# Mutating a minibinder against a bacterial GNAT acetyltransferase

The binder covered a patch of helix, strand and loop on a bacterial GNAT-family acetyltransferase, where hydrophobic side chains lay among charged ones. All structures and binding outcomes here were computed, and none was measured in an experiment.

Target sequence: MIRKAVLDDIDLIEDTYNEHFKYEIEHEAYTVFKKGVYPTRADAERAINLKTMFVYEENRSIGGSIIIDKVQPTEYADIPWKGNFSKDEVMVIHLLMVRPSMSGKGIATLLIGYAVELAKTYNCKTLRLDTGSQNIPAVSLYKKNGFEIVASAPKKVGDVIAHKNHLYLERVL

Starting binder, 75 residues: SLADYLKTDKDIDKFVDALFSKAGGENPDSDSIIYAAAEAMSDSDMFDIQADLAGMGKVTKEEFKKVLVDWLKKQ

Co-folded model of the target and the binder:
Amino acid sequence: MIRKAVLDDIDLIEDTYNEHFKYEIEHEAYTVFKKGVYPTRADAERAINLKTMFVYEENRSIGGSIIIDKVQPTEYADIPWKGNFSKDEVMVIHLLMVRPSMSGKGIATLLIGYAVELAKTYNCKTLRLDTGSQNIPAVSLYKKNGFEIVASAPKKVGDVIAHKNHLYLERVL
Amino acid sequence: SLADYLKTDKDIDKFVDALFSKAGGENPDSDSIIYAAAEAMSDSDMFDIQADLAGMGKVTKEEFKKVLVDWLKKQ
């Protein structure tokens, strides 16, 4: 079941982050996520309080999470998106995370589908996201879910270039 | 929706005053304003207004009122 996250979920959401970081220690890391930097428990708490975090719940456990909002990172202004949509017509996916122990169950596809339904409910015309160019599994997943690569450009966090090469993807609804 | 309740400038001023009193200060963080307003906002209001405040950091009554008025004009 996919639902809005609540503060009581915070420990289970943090467990999904810790499981991901453990997985990347034991296998070759390919995400730009970094323990102690992003995502953190505080990032989840903030998103829960802003009502922008959603979770996949199964048997009182959390298998994955996603942040869905209308906040476009600053560098999105320079990206050649497929359509000229107003700020209110753009939904953005951030921080899609699936617990590695629950991988292969289609949870990420369900979370993306929820983001598409939410965007339609709030009259958005497009969904946007970015991911590291080396994150081949995420790129494949988004392409299978109707996203197209529209650009390659640096990723910024605040005023700082966090990564030199990110892919920017868009699904027009 | 806030648009259903905030019909006049006096309604807006009263709402803004109450929010800043609840958020605790003259220049609360933009997130604190959203937390204070959460019970009065629909999810759709939250998505729009939170996004309009994103990156502003600490916010004055005047700055928030401008964001709110500009958003109300689009409703």

In the starting model, Ile34 and Tyr35 on the binder's helix 2 and Met46 on its helix 3 gathered around target Leu50. Further along helix 3, Phe47 lay against target Asp69, Lys70, Met91, Leu118 and Tyr122. Salt bridges joined binder Asp31, Asp43, Asp48, Asp52 and Lys74 to target Arg46, Lys4, Lys70, Lys87 and Asp88, respectively.

Each variant was made from the best design so far, called the incumbent, and compared with it.

## F47L

Relative to the starting design, F47L was predicted to strengthen the association with the target. Leucine kept the ring's contacts with target Asp69, Lys70 and Tyr122 but no longer reached Met91 or Leu118. A smaller hydrophobic side chain may have let helix 3 seat more comfortably, although the contacts alone did not explain the gain. This variant became the incumbent.

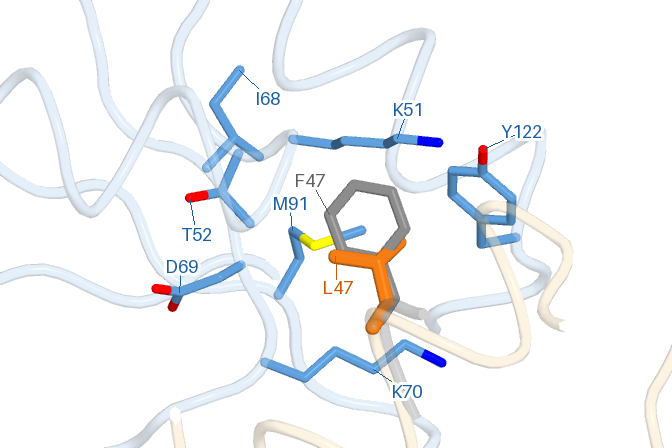
F47L near target Asp69, Lys70, Met91 and Tyr122, with the old side chain in gray, the new one in orange and target residues in blue. Throughout, dashed lines are the polar contacts of just the one model drawn; a bond that most other predictions lack is treated as absent in the text.

## M46F

One would expect the M46F variant to bind far more weakly than the incumbent. Binder Met46 had touched target Leu50 and Lys51, whereas phenylalanine touched only Leu50. A rigid ring perhaps fitted these particular surroundings less well than a flexible chain. Met46 stayed.

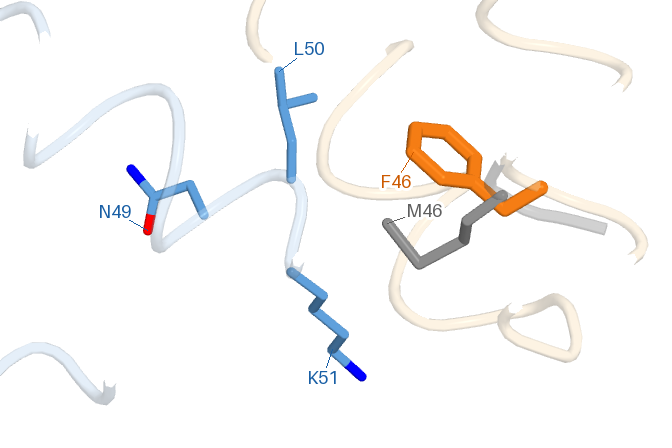
M46F beside target Asn49, Leu50 and Lys51.

## M46Y

Under M46Y, predicted binding was also much worse. The model could not place the binder reliably, so no new contacts could be compared with methionine's. Tyrosine's bulk and polar hydroxyl may have been hard to accommodate beside target Leu50, and the mutation was dropped.

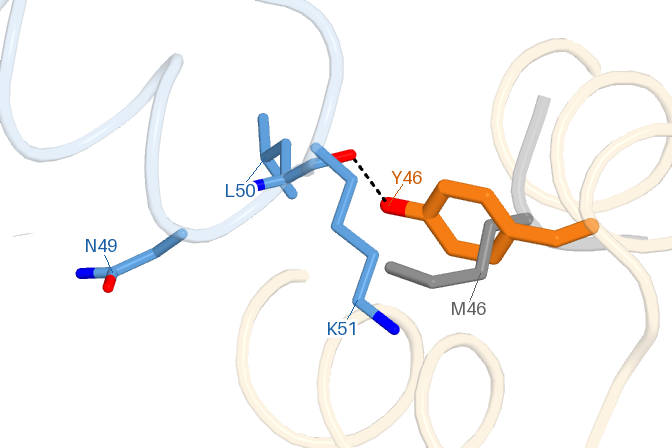
M46Y with target Asn49, Leu50 and Lys51.

## A54G

With A54G on the binder, computed affinity decreased. Ala54, in the loop after helix 3, had rested on target Val71, which glycine hardly reached. Nearby contacts shifted too, with binder Tyr35 leaving target Leu50 and Asp31 meeting it. Removing the methyl group probably cost some packing and loosened the loop, so alanine was retained.

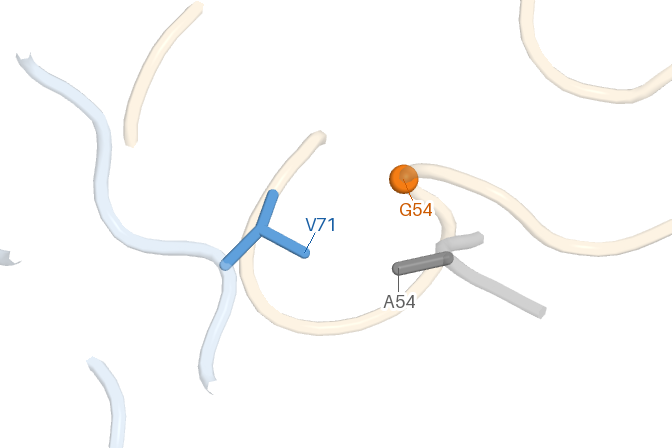
A54G next to target Val71.

## L47A

The L47A variant was assessed against the incumbent, and its predicted binding was judged far worse. Leucine had packed against target Asp69, Lys70 and Tyr122, but with alanine no dependable binding arrangement emerged. The position apparently tolerated shrinking from phenylalanine to leucine, while a lone methyl group left too much space unfilled. Leu47 was kept.

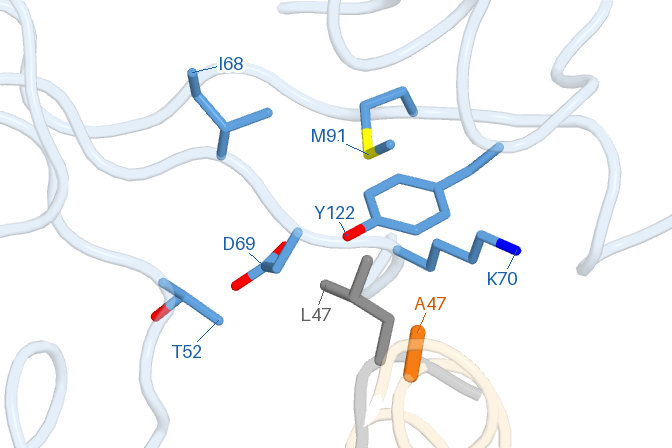
L47A, with the variant laid onto the earlier design's pose, near target Asp69, Lys70 and Tyr122.

## S44I

Modelled binding deteriorated sharply after S44I. Binder Ser44, on helix 3, had sat against target Tyr122, and with isoleucine the binder's position became uncertain. A large, branched side chain may have crowded a spot that serine already filled. The incumbent stood.

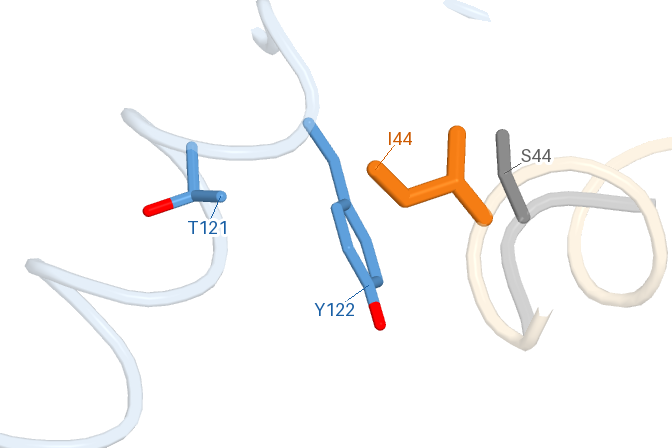
S44I beside target Thr121 and Tyr122.

## D31T+I34L+L47M

Relative to the incumbent, D31T+I34L+L47M weakened the predicted association. Binder Thr31 made a hydrogen bond to target Arg46 in place of aspartate's salt bridge. Leu34 touched target Leu50 as isoleucine had, and Met47 kept leucine's partners while adding target Thr52. The lost charge pair was a plausible cause, but this variant could not separate the three mutations. The set was discarded.

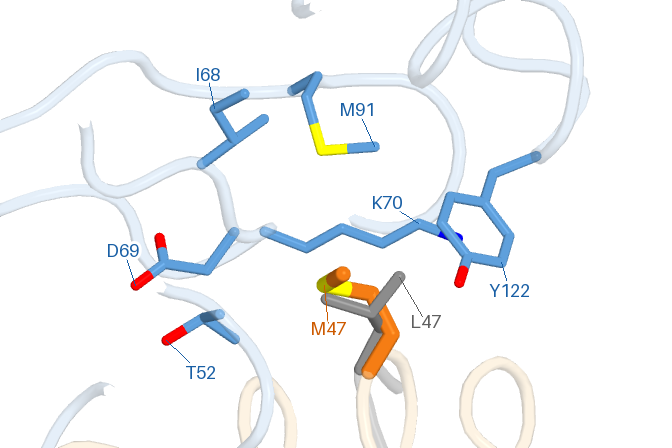
L47M, one mutation of this variant, near target Thr52, Asp69, Lys70 and Tyr122.

## D52A

The D52A variant would be expected to bind about as tightly as the incumbent. Binder Asp52, on helix 3, had paired with target Lys87 while lying close to the like-charged Asp88. Alanine made no lasting contact, so an attraction and a repulsion may have been removed together. With no clear gain, Asp52 remained.

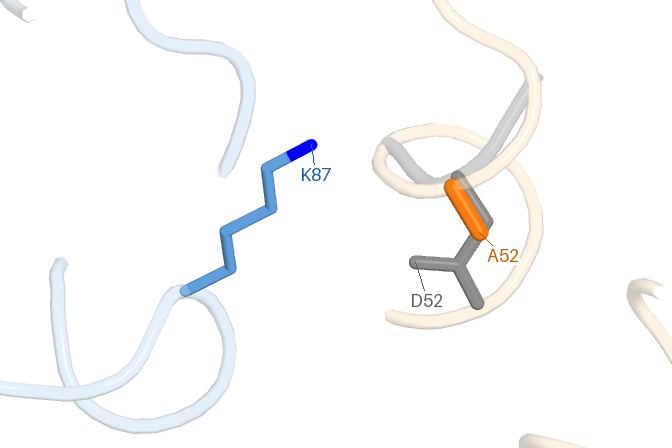
D52A near target Lys87.

## D31N

Under D31N, computed binding was far worse. Binder Asp31 had both packed against target Arg46 and formed a salt bridge with it, whereas asparagine only grazed Arg46 and Leu50. The two side chains are nearly the same size, which pointed to the negative charge as important. Aspartate was retained.

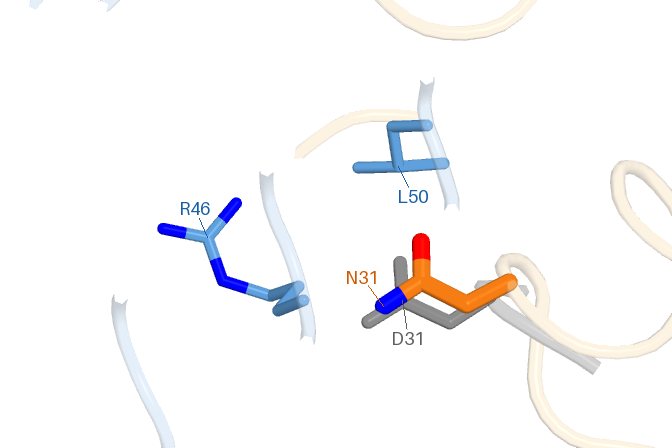
D31N with target Arg46 and Leu50.

## I34L

With I34L alone, predicted affinity increased. Both side chains packed against target Leu50, but their neighbours rearranged. Binder Ala38 gained a backbone hydrogen bond to target Lys51, binder Gln50 reached target Val71, and Met46 let go of Lys51. Leucine branches farther from the backbone and generally suits helices better, which may have improved the seating of helix 2.

The result also suggested that D31T, L47M or both had caused the earlier triple mutant's decline. The incumbent now carried I34L+F47L.

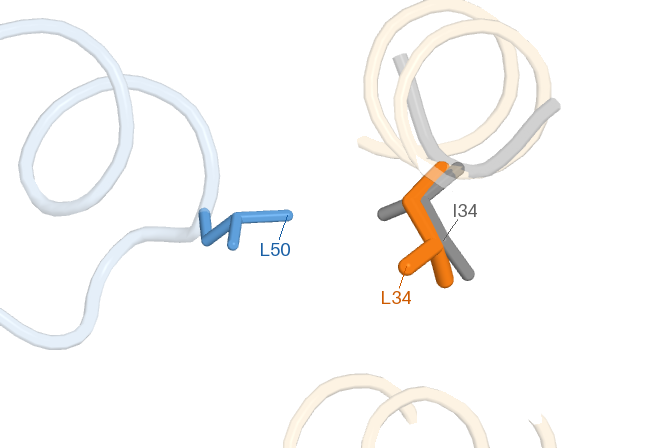
I34L against target Leu50.

## M46K

The M46K variant was judged far worse than the incumbent in predicted binding. Methionine's packing on target Leu50 gave way to a hydrogen bond from lysine to that residue's backbone, and binder Ala38 lost its bond to target Lys51. A positive charge was probably unwelcome between a hydrophobic side chain and another lysine. The mutation was not kept.

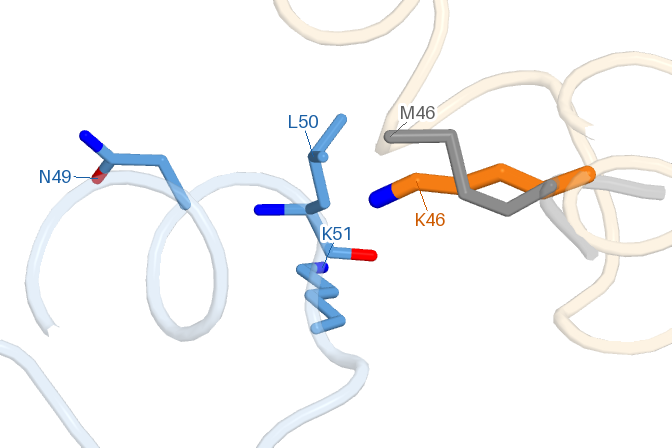
M46K near target Leu50 and Lys51.

## E39T+D45E+M46F

Predicted binding improved after E39T+D45E+M46F. Binder Thr39, on helix 2, brushed target Lys51, where glutamate had made no stable contact. Position 45 stayed clear of the target, and Phe46 packed on target Leu50 as methionine had. Elsewhere, binder Tyr35 gained packing on target Arg46, Ala38 on Leu50 and Asp48 on Asp88, while the Ala38 hydrogen bond and Asp52 salt bridge disappeared.

M46F had fared badly on its own, but here it came with Leu34, Thr39 and Glu45, any of which might have changed its effect. No single mutation could be credited from this comparison, and all three entered the incumbent.

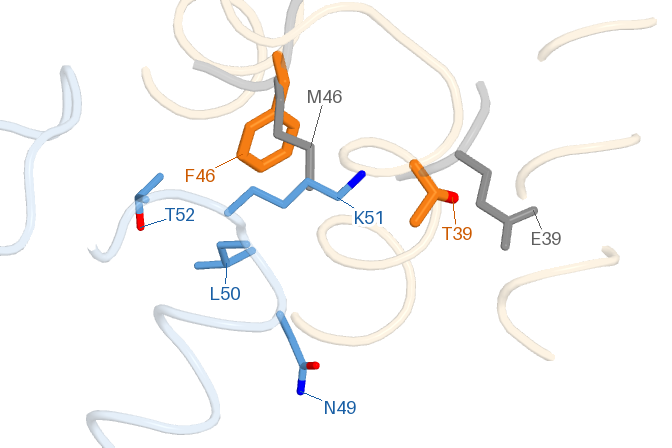
M46F and E39T near target Asn49, Leu50, Lys51 and Thr52.

## A54R

Relative to the new incumbent, A54R left the modelled association essentially unaltered. Arginine kept the contact with target Val71, reached Leu50 and formed a salt bridge with Asp69, but it also approached the positive Arg46. Meanwhile, the packing recently gained by binder Tyr35, Ala38 and Asp48 was lost. Gains and losses seemed to cancel, and Ala54 stayed.

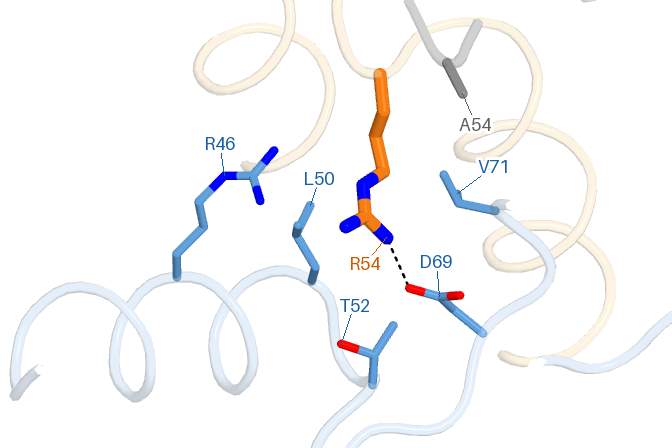
A54R among target Arg46, Leu50, Asp69 and Val71.

## D31E

One would expect the D31E variant to bind much more weakly than the incumbent. Glutamate preserved both the packing and the salt bridge with target Arg46, yet binder Leu34 came away from target Leu50. The longer side chain may have displaced helix 2 to keep its charge pair. Taken with D31N, this suggested that length mattered as well as charge, and Asp31 was kept.

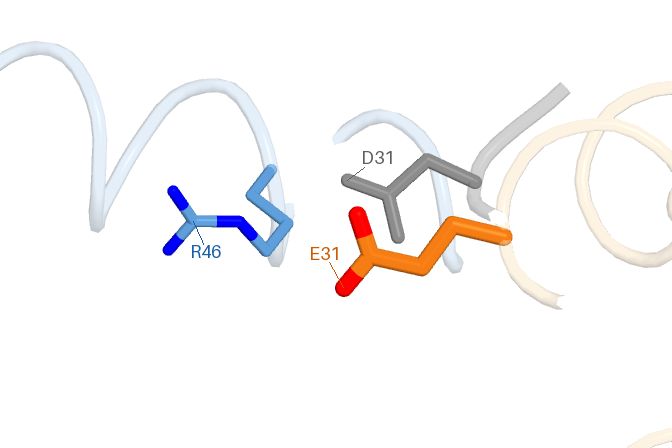
D31E facing target Arg46.

## F46M

Under the reversion F46M, predicted binding was worse. Methionine still touched target Leu50, and binder Ala38 and Met41 gained backbone hydrogen bonds to target Lys51. However, Tyr35, Ala38 and Asp48 lost the packing acquired with E39T+D45E+M46F. This isolated a benefit of phenylalanine in this background, perhaps through the way it positioned the helices. Phe46 remained.

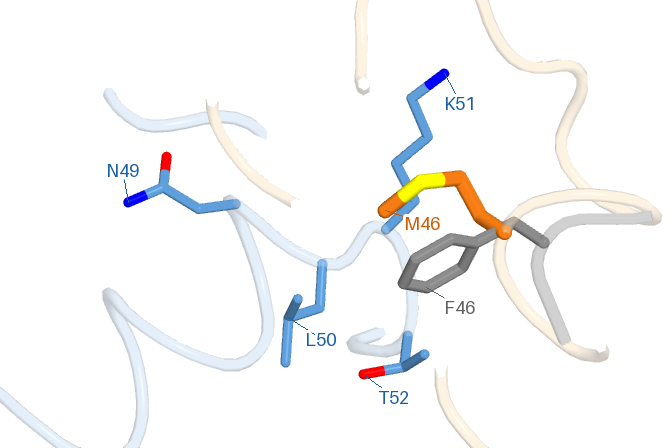
F46M beside target Leu50 and Lys51.

## A38E

With A38E on the binder, computed affinity fell steeply. Ala38, on helix 2, had packed against target Leu50, whereas glutamate turned to Lys51 and formed a salt bridge. Binder Asp31 and Tyr35 lost their packing on target Arg46, and Gln50 left target Val71. The new charge pair apparently could not repay the close fit that alanine had allowed, so it was dropped.

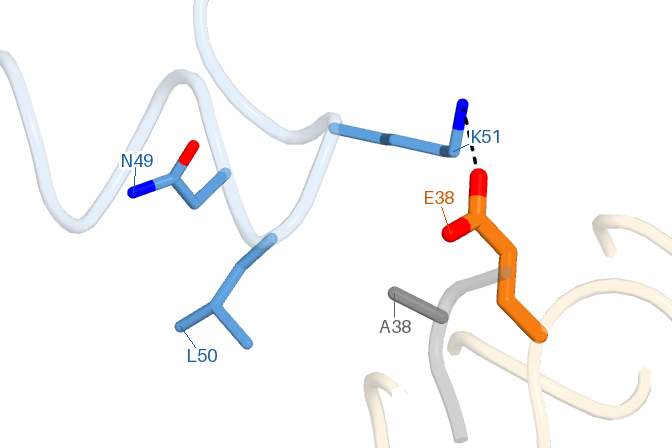
A38E near target Leu50 and Lys51.

## L34P

The L34P variant was assessed as far worse than the incumbent in predicted binding. Leucine had packed against target Leu50, which proline scarcely touched. Proline also lacks the backbone hydrogen that a helix needs and may have distorted helix 2. Leu34 was retained.

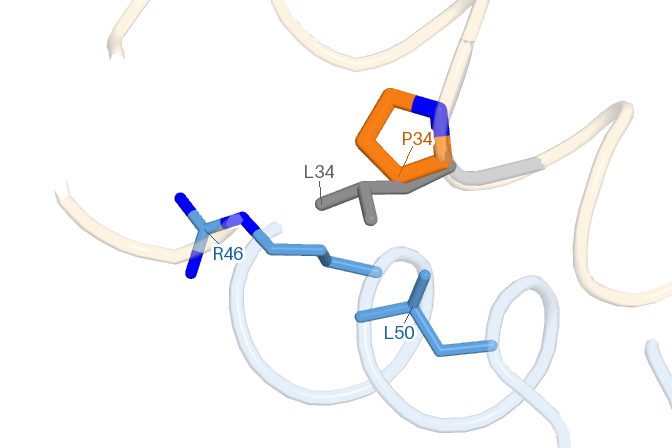
L34P with target Arg46 and Leu50.

## The best design

The best design carried I34L+E39T+D45E+M46F+F47L. It was predicted to bind far better than the starting design, and its interface was modelled with confidence.

Final sequence: SLADYLKTDKDIDKFVDALFSKAGGENPDSDSILYAAATAMSDSEFLDIQADLAGMGKVTKEEFKKVLVDWLKKQ

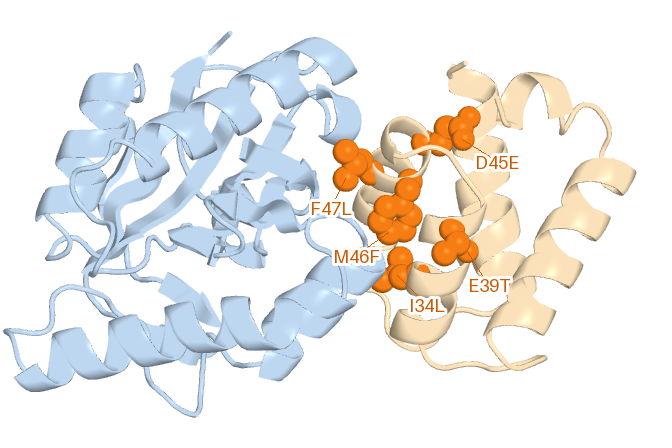
The whole final complex, with the target in pale blue, the binder in pale orange and the side chains that differ from the start as orange spheres.

## What the predictions favored at this surface

The predictions favored close hydrophobic packing around target Leu50, supplied by binder Leu34, Tyr35, Ala38 and Phe46. Leucine did best at 34, and alanine was preferred to glutamate at 38. Position 46 depended on context: phenylalanine beat methionine in the design containing Leu34, Thr39 and Glu45, but lost heavily without them.

Against target Asp69, Lys70 and Tyr122, the models preferred a medium-sized hydrophobic residue at binder position 47, with leucine ahead of both phenylalanine and alanine. They favored a small serine at 44 beside target Tyr122, and something larger than glycine at 54 to meet target Val71.

Among the charges, target Arg46 called for a short acidic partner, aspartate, at binder position 31, while Asp52 appeared dispensable. The salt bridges from binder Asp43, Asp48 and Lys74 were present in the final model but were never tested by mutation.

The predictions argued against proline in helix 2, tyrosine or lysine at 46, added bulk at 44, and any new salt bridge that came at the expense of packing around target Leu50 and Arg46.